Interviewer: The target is inorganic diphosphatase: MTDFWKRLDELVVTSEIVIDRPEGTAHPRYPAFVYPHDYGYLEGTSSMDGDGIDVWVGSLEEGMVTAVICTIDMTKRDSEMKILLDCTPEEAKTILATHNNGPQSGILLTRNKQI

The starting binder is a nanobody, numbered sequentially along its chain: EVQLVESGGGVVQPGRSLRLSCAASGFTISGNFMHWVRQAPGKGLEWIGNIFRNRAPKYNPSLKSLVTISRDDSTNTLYLQMNSLRAEDTAIYYCARLLGLLYIEELGIGSWGKGTLVTVSS

This is the structural model for those sequences.
Amino acid sequence: MTDFWKRLDELVVTSEIVIDRPEGTAHPRYPAFVYPHDYGYLEGTSSMDGDGIDVWVGSLEEGMVTAVICTIDMTKRDSEMKILLDCTPEEAKTILATHNNGPQSGILLTRNKQI
Amino acid sequence: EVQLVESGGGVVQPGRSLRLSCAASGFTISGNFMHWVRQAPGKGLEWIGNIFRNRAPKYNPSLKSLVTISRDDSTNTLYLQMNSLRAEDTAIYYCARLLGLLYIEELGIGSWGKGTLVTVSS
């Protein structure tokens, strides 16, 4: 009924993907946190912090938007949508765990394989 | 405006090599999945391969030994190197901005060039 996943595909394909937190690097303010996968944003899109919509990039190498994570952060009192590109189910689970810590909680929404 | 313009096609003898170019404008190729796809006369589309950011290029297994995909980020240009060309490599060669292989058949999702014709003929 809805074209949400088709609109999300269109948004991603027409935006530049910029990775500014490569896998294996430490968070600049919390060095105990090491990014488990490439993390960045879609250039030309908007989020609450003035950067583009956040994106995680996994290992599938298929060029597929596989899921989104929706977060609520009680410290910032905000909500965000994070795009998961090329993420296996296990990578999505690992990524989701990073967003379920302290005042932040997330839910994972997976797409069906049809587009 | 997004544009993809292929060039470098023409008539070549079997066994020779050819390098195709795709000049992109209106977006930055390094932040997008960029593909080469070809269509032989009377045949469907055949995916050749893609390149994305700093990943190694990915290829159609049947063509992997014959082709190399690269790009020059400073000129925003995608390249296809083809070696040991055969008559069956005669096709129109397209570059495309697509998310992935599953999107090649989807109308309206990606951007495509008009193609460049390669004819392999003695």
């Amino acid at each position: 009924m809805t074209d949400f996943w088709k609109r999300l595909d269109e948004l991603v394909v027409t935006s530049e993907i910029v990775i500014d937190r490569p896998e294996g690097t430490a968070h600049p303010r919390y060095p105990a946190f090491v990014y488990p996968h490439d993390y960045g944003y879609l250039e030309g899109t908007s989020s609450m912090d003035g950067d583009g919509i956040d994106v995680w990039v996994g290992s599938l190498e298929e060029g597929m938007v596989t899921a989104v994570i929706c977060t609520i952060d009680m410290t910032k009192r905000d909500s965000e949508m994070k795009i998961l590109l090329d993420c296996t189910p296990e990578e999505a689970k690992t990524i989701l765990a990073t967003h379920n810590n302290g005042p932040q909680s997330g839910i994972l929404l997976t797409r069906n394989k049809q587009i | 405006e997004v544009q993809l313009v292929e060039s470098g096609g023409g008539v070549v003898q079997p066994g020779r090599s050819l390098r195709l170019s795709c000049a992109a404008s209106g977006f930055t190729i390094s932040g997008n999945f960029m593909h080469w796809v070809r269509q032989a006369p009377g045949k469907g589309l055949e995916w050749i391969g893609n390149i994305f950011r700093n990943r190694a290029p990915k290829y159609n297994p049947s063509l992997k030994s014959l082709v190399t995909i690269s790009r020059d980020d400073s000129t925003n240009t995608l390249y296809l190197q083809m070696n040991s060309l055969r008559a069956e490599d005669t096709a129109i060669y397209y570059c495309a901005r697509l998310l992935g292989l599953l999107y090649i058949e989807e109308l309206g999702i990606g951007s495509w060039g008009k193609g460049t014709l390669v004819t392999v003929s003695s």

Designer: All the structures and binding effects we discuss are computed predictions, not measurements.

Interviewer: Suppose the binder carries Arg53→Gln in CDR2 and Tyr103→Ala in CDR3. Does it become a poorer binder?

Designer: Yes, a poorer one is predicted, with no reliable pose. Binder Arg53 normally rests on target Ile19 and forms a salt bridge with Asp38, while binder Tyr103 hydrogen-bonds to target Asp9 and lies against Ile115. Either loss could be responsible.

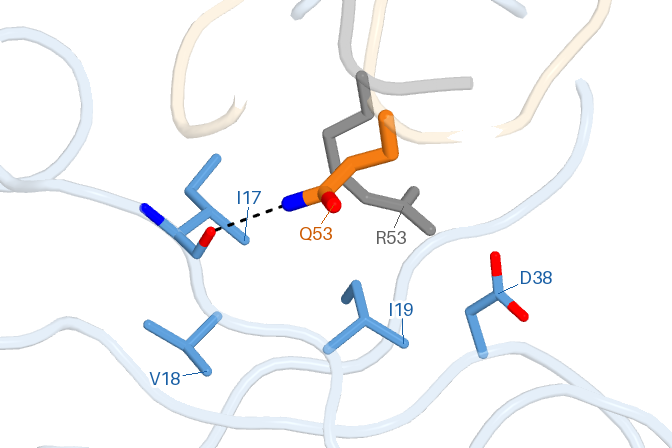
Binder Arg53→Gln, with the old side chain gray, the new one orange, and target residues including Ile19 and Asp38 blue. These views use one predicted model apiece and draw its polar contacts as dashes; the discussion ignores those that don't recur across predictions.

Interviewer: How would you classify binder Arg55→Trp with Leu99→Arg: affinity-enhancing, affinity-reducing or neutral?

Designer: Strongly affinity-reducing in the prediction, and its placement is uncertain. Tryptophan cannot replace binder Arg55's salt bridge to target Asp86, and arginine puts a charge where binder Leu99 meets the target's hydrophobic Val12 and Val13. Both are plausible causes.

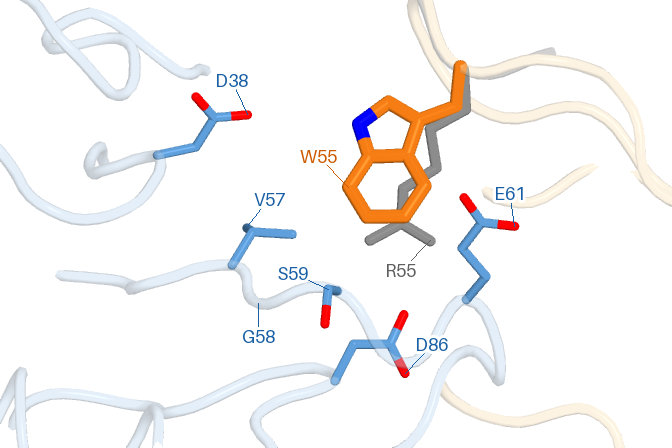
Binder Arg55→Trp, laid onto the earlier design's pose, near target Gly58, Glu61 and Asp86.

Interviewer: Does binder Arg53→Lys alone retain, exceed or fall short of the starting design's binding?

Designer: It is predicted to fall short, without a dependable pose. Lysine stays positive, so charge near target Asp38 appears insufficient. Arginine's broad, flat end may fit better beside target Ile19.

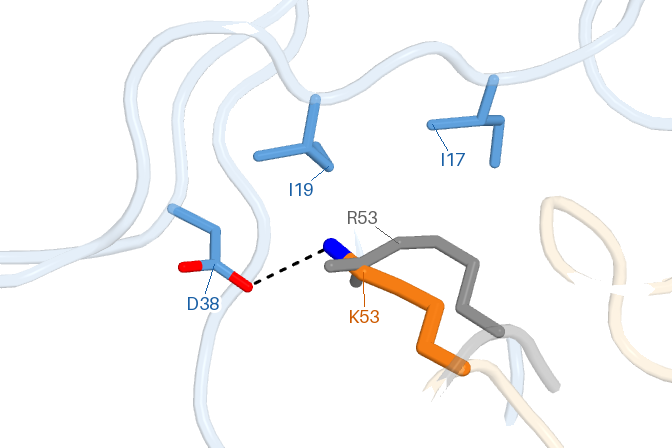
Binder Arg53→Lys with target Ile17, Ile19 and Asp38.

Interviewer: If the binder has Tyr103→Asn, does it bind more poorly?

Designer: No, it is predicted to be about as good as before. Asparagine only grazes target Asp9, giving up the hydrogen bond and the contact with target Ile115. Those interactions seem to contribute little here.

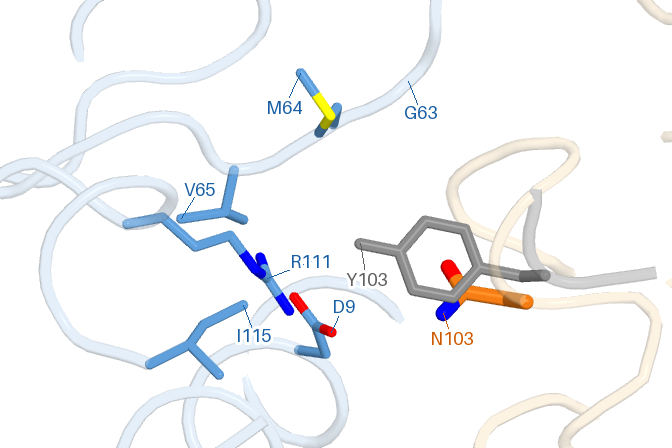
Binder Tyr103→Asn near target Asp9 and Ile115.

Interviewer: How do you classify binder Tyr103→His?

Designer: Neutral for predicted affinity. The smaller ring still lies against target Asp9 and hydrogen-bonds to it, but no longer reaches Ile115. The starting sequence remains the best design so far.

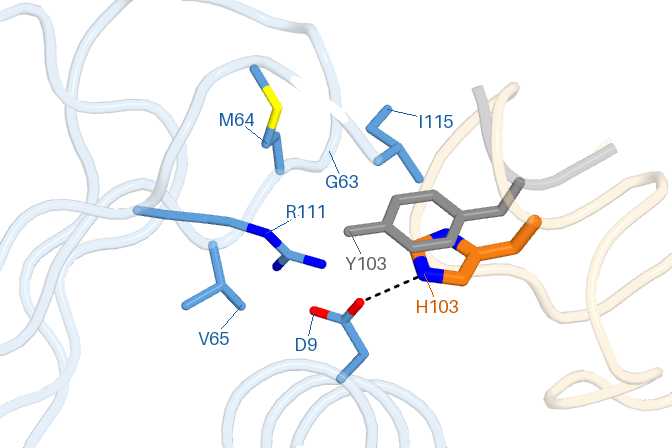
Binder Tyr103→His near target Asp9 and Ile115.

Interviewer: Does the mutant with Leu101→Arg and Ile109→Phe, both in the binder's CDR3, retain, exceed or fall short of that design's binding?

Designer: It exceeds it by a large predicted margin, and both substitutions carry forward. Binder Ile109 only brushes target Val13, whereas phenylalanine spreads across Asp9, Glu10 and Val13 on the target's helix. Binder Glu106 also gains contact with target Ile115. Binder residue 101 hardly meets target Glu62 before or after, so the ring's broader coverage is a tempting explanation, though the pair doesn't isolate it.

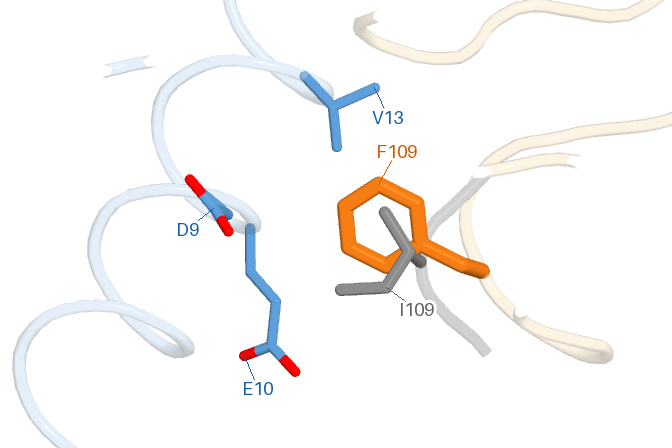
Binder Ile109→Phe with target Asp9, Glu10 and Val13.

Interviewer: Suppose this binder then takes Gly100→Lys and Phe109→Val. Is it poorer?

Designer: Yes, far poorer by prediction, with no convincing pose. Binder Gly100 makes a backbone-to-backbone hydrogen bond with target Gly63, a close approach that lysine may obstruct. Valine also removes the ring covering the target's helix.

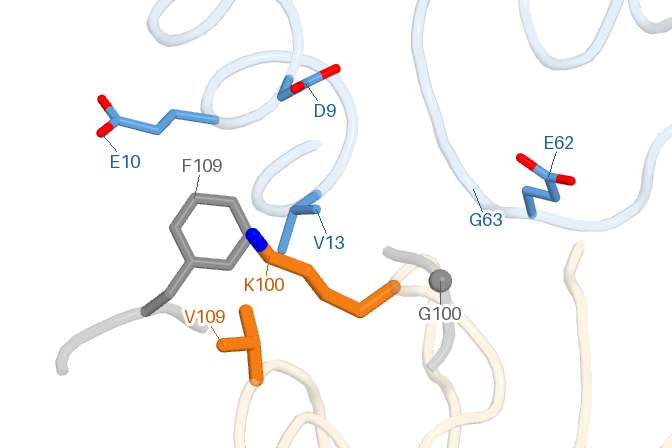
Binder Gly100→Lys and Phe109→Val near target Asp9, Val13 and Gly63.

Interviewer: Is binder Tyr103→Trp enhancing, reducing or neutral?

Designer: It sharply reduces predicted affinity. Tryptophan stays against target Asp9 but moves its hydrogen bond to the backbone of target Gly63, which loses its contacts with binder Gly100 and Phe33. The larger ring seems to displace more valuable interactions, and new bonds from binder Arg55 don't compensate.

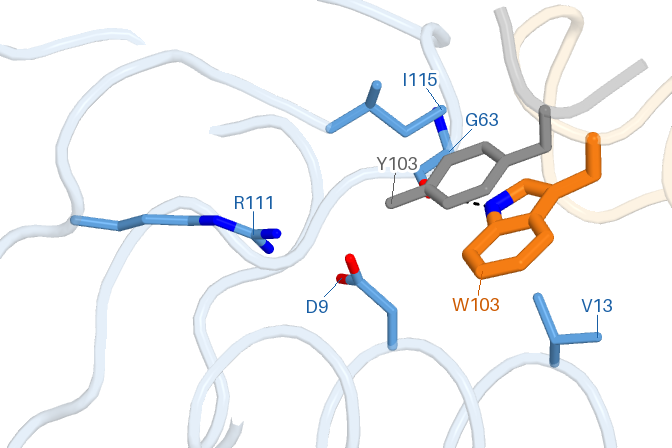
Binder Tyr103→Trp near target Asp9 and Gly63.

Interviewer: How does binder Leu99→Met with Gly100→Thr compare with the best design so far?

Designer: Its computed binding falls far short, and no clear pose emerges. Methionine reshapes the contact with target Val12 and Val13, while branched threonine may strain the backbone facing target Gly63. Their effects can't be separated.

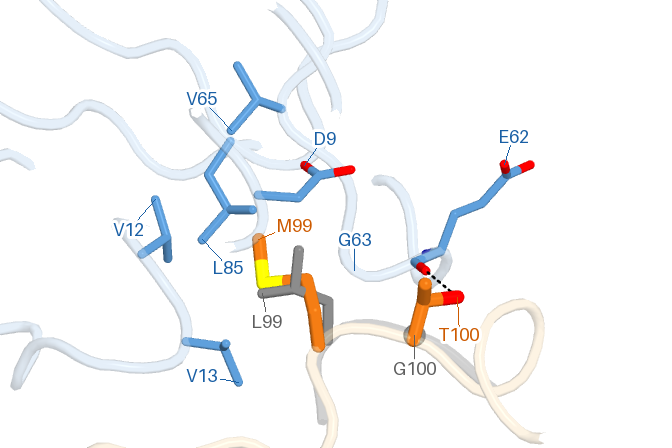
Binder Leu99→Met and Gly100→Thr near target Val12, Val13 and Gly63.

Interviewer: Would Leu99→Ile alone make the binder poorer?

Designer: Yes, much poorer in the prediction, with no trustworthy placement. Leucine nestles against target Asp9, Val12 and Val13. Isoleucine is just as large and greasy but branches nearer the backbone, suggesting that this spot is selective for shape.

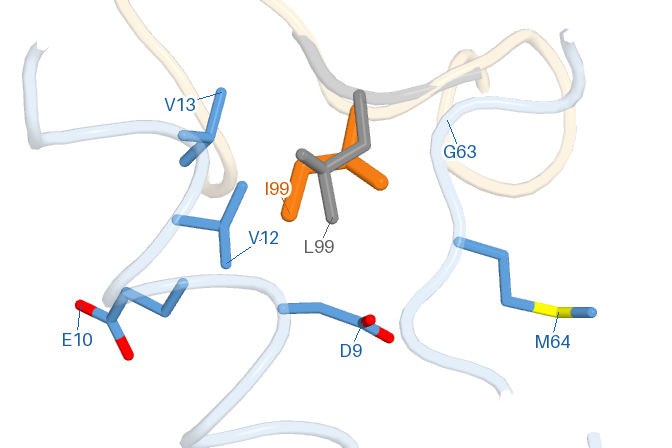
Binder Leu99→Ile near target Asp9, Val12 and Val13.

Interviewer: Which class does binder Arg53→Tyr fall into?

Designer: Affinity-enhancing, as modelled, so it joins the best design so far. Tyrosine keeps the contact with target Ile19, and binder Arg55 takes over the salt bridge to target Asp38. A flat ring may suit that hydrophobic neighbour well. The gain comes even though binder Leu102, Tyr103 and Glu106 all let go of target Ile115.

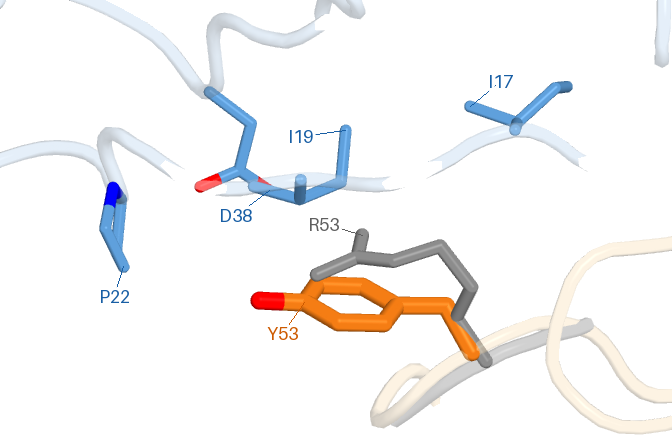
Binder Arg53→Tyr near target Ile19, Pro22 and Asp38.

Interviewer: Does binder Tyr53→Arg with Tyr103→Arg match, exceed or fall short of that design?

Designer: It falls far short in predicted binding, with its pose unresolved. It undoes the favourable ring beside target Ile19 and puts a long, charged chain near target Asp9. Both may contribute.

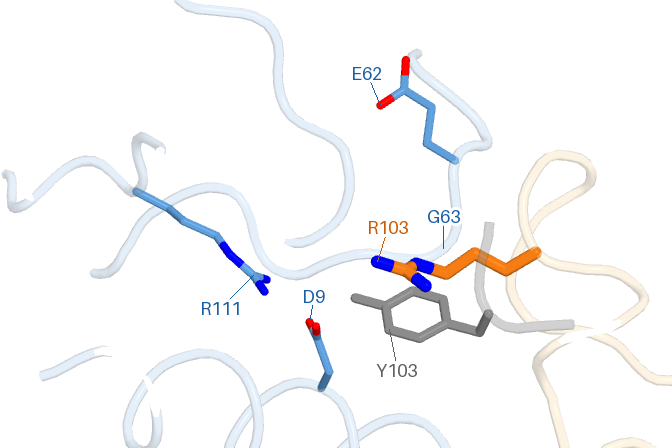
Binder Tyr103→Arg near target Asp9, Glu62 and Gly63.

Interviewer: Suppose Gly31→Met is present in the binder's CDR1. Is binding poorer?

Designer: Yes, it is expected to be far poorer, and the complex can't be placed with confidence. Binder Gly31 hydrogen-bonds backbone to backbone with target Ile17. A side chain may crowd that pairing or disfavour the loop shape it needs.

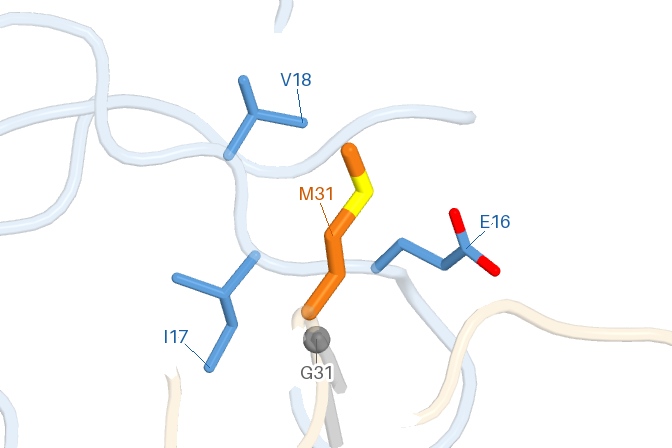
Binder Gly31→Met with target Glu16, Ile17 and Val18.

Interviewer: How would you classify binder Leu99→Lys with Glu106→Phe?

Designer: Strongly affinity-reducing by prediction, again without a reliable pose. Lysine brings charge to the patch formed by target Val12 and Val13, and phenylalanine removes binder Glu106's salt bridge to target Lys6. Either could account for the drop.

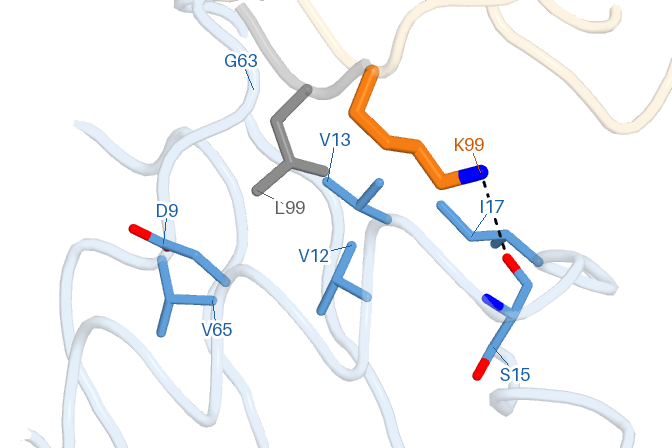
Binder Leu99→Lys near target Asp9, Val12 and Val13.

Interviewer: Does binder Phe109→Trp retain, exceed or fall short of the binding of the best design so far?

Designer: It is computed to fall far short. Tryptophan still lies on target Asp9 and Glu10 but loses Val13. The bulkier ring apparently cannot settle onto the hydrophobic part of the helix.

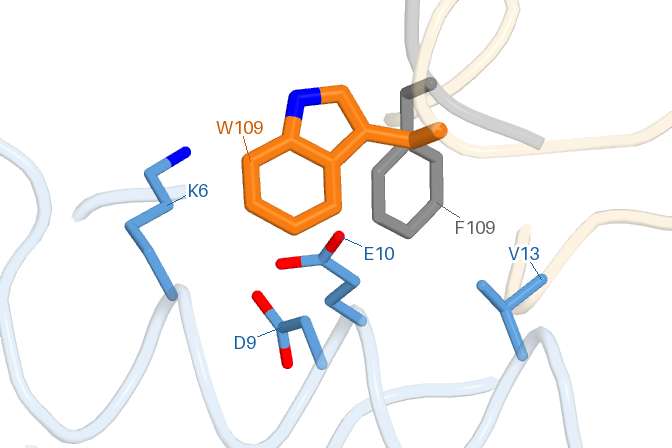
Binder Phe109→Trp near target Asp9, Glu10 and Val13.

Interviewer: With Tyr53 kept, would Tyr103→Arg make this binder poorer?

Designer: Yes, far poorer in the model. Arginine gains a salt bridge to target Asp9 and a hydrogen bond to the backbone of target Gly63. But binder Gly100 and Phe33 lose their hold on that glycine, and binder Glu106 parts from target Lys6. As with tryptophan, reaching the target's Gly63 seems to disrupt the existing fit.

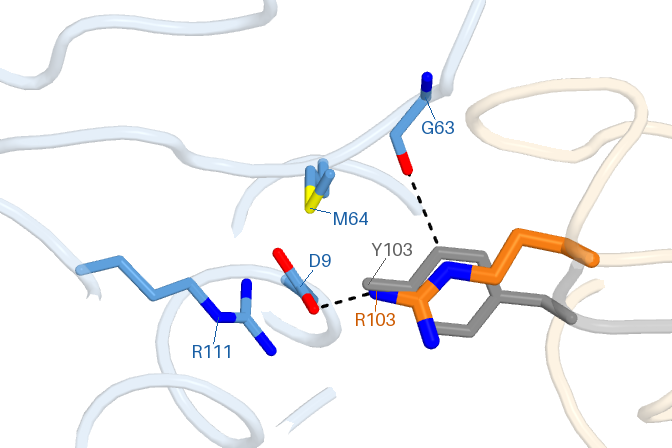
Binder Tyr103→Arg near target Asp9, Gly63 and Met64.

Interviewer: Is binder Arg97→Tyr enhancing, reducing or neutral?

Designer: It greatly reduces predicted affinity and leaves the pose in doubt. Binder Arg97 hydrogen-bonds to the backbone of target Val13, near the helix's end. A rigid, uncharged ring probably can't reproduce that geometry.

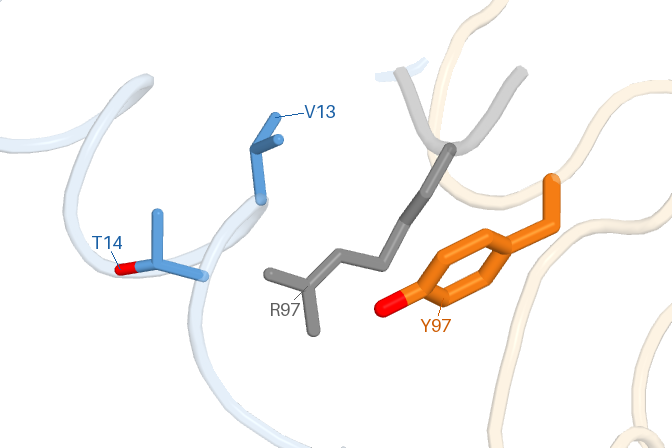
Binder Arg97→Tyr with target Val13 and Thr14.

Interviewer: Where does binder Leu98→Ile with Glu106→Tyr stand against the best design so far?

Designer: Far short of it in modelled binding. Binder residue 98 only skims target Val13 either way, while tyrosine trades the salt bridge with target Lys6 for contact with Asp9. The lost charge pair may matter, but isoleucine could also alter the loop.

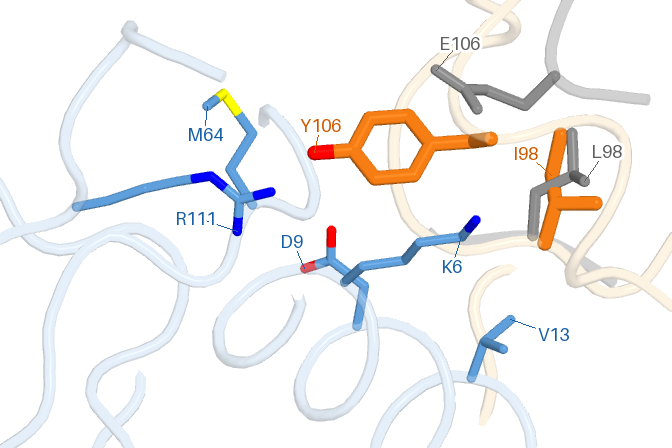
Binder Glu106→Tyr and Leu98→Ile near target Lys6, Asp9 and Val13.

Interviewer: Suppose the binder has Arg101→Gln. Does it become poorer?

Designer: No, it is predicted to bind better, and the substitution is kept. Both side chains scarcely reach target Glu62, so local contacts don't explain the gain. Elsewhere, binder Leu102 and Tyr103 regain target Ile115, and binder Arg55 switches its salt bridge from target Asp38 to Asp86, suggesting an indirect effect.

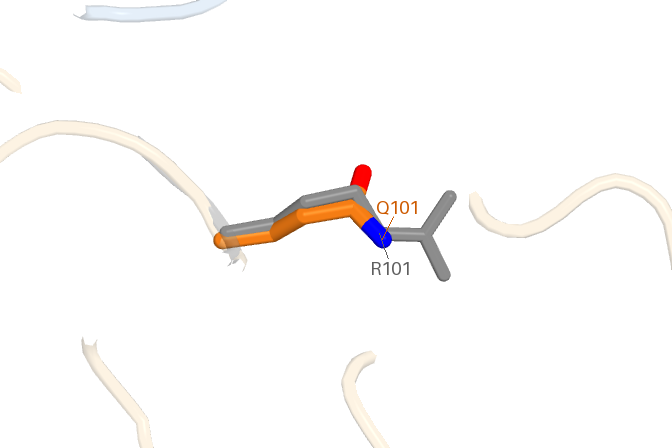
Binder Arg101→Gln, with no target residue close enough to draw.

Interviewer: Which design is best overall?

Designer: The binder carrying Arg53→Tyr, Leu101→Gln and Ile109→Phe. It is predicted to bind far better than the start, with a confidently modelled interface: EVQLVESGGGVVQPGRSLRLSCAASGFTISGNFMHWVRQAPGKGLEWIGNIFYNRAPKYNPSLKSLVTISRDDSTNTLYLQMNSLRAEDTAIYYCARLLGQLYIEELGFGSWGKGTLVTVSS

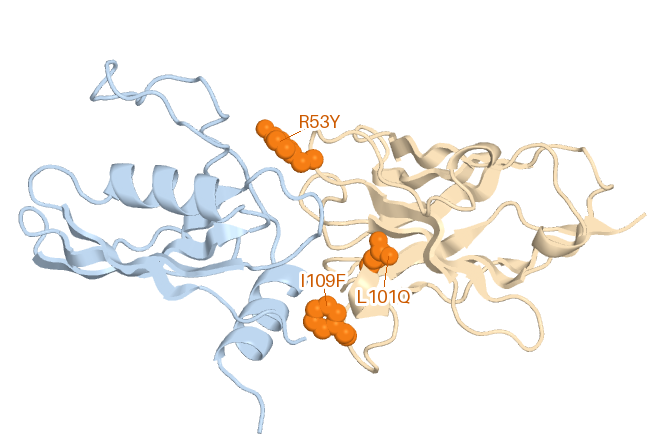
The whole final complex, with the target pale blue, the binder pale orange, and side chains that differ from the start as orange spheres.

Interviewer: What does this target want from a binder?

Designer: The predictions favor closely fitted hydrophobic side chains on the target's helix around Val13: leucine at binder position 99 and phenylalanine at 109. They also favor tyrosine at binder position 53 against target Ile19, and neutral glutamine over arginine at binder position 101.

Among polar contacts, they favor keeping binder Arg97 and Gly31 for their bonds to the target's backbone. Binder Gly100 facing target Gly63, binder Arg55 near target Asp86 and binder Glu106 near target Lys6 also look worth keeping, though each changes only in double mutants.

Binder position 103 tolerates asparagine or histidine in the starting design, but tryptophan and arginine are best avoided there. The predictions also warn against trusting resemblance: in the binder, lysine at 53, isoleucine at 99 and tryptophan at 109 all look conservative, yet each weakens computed binding.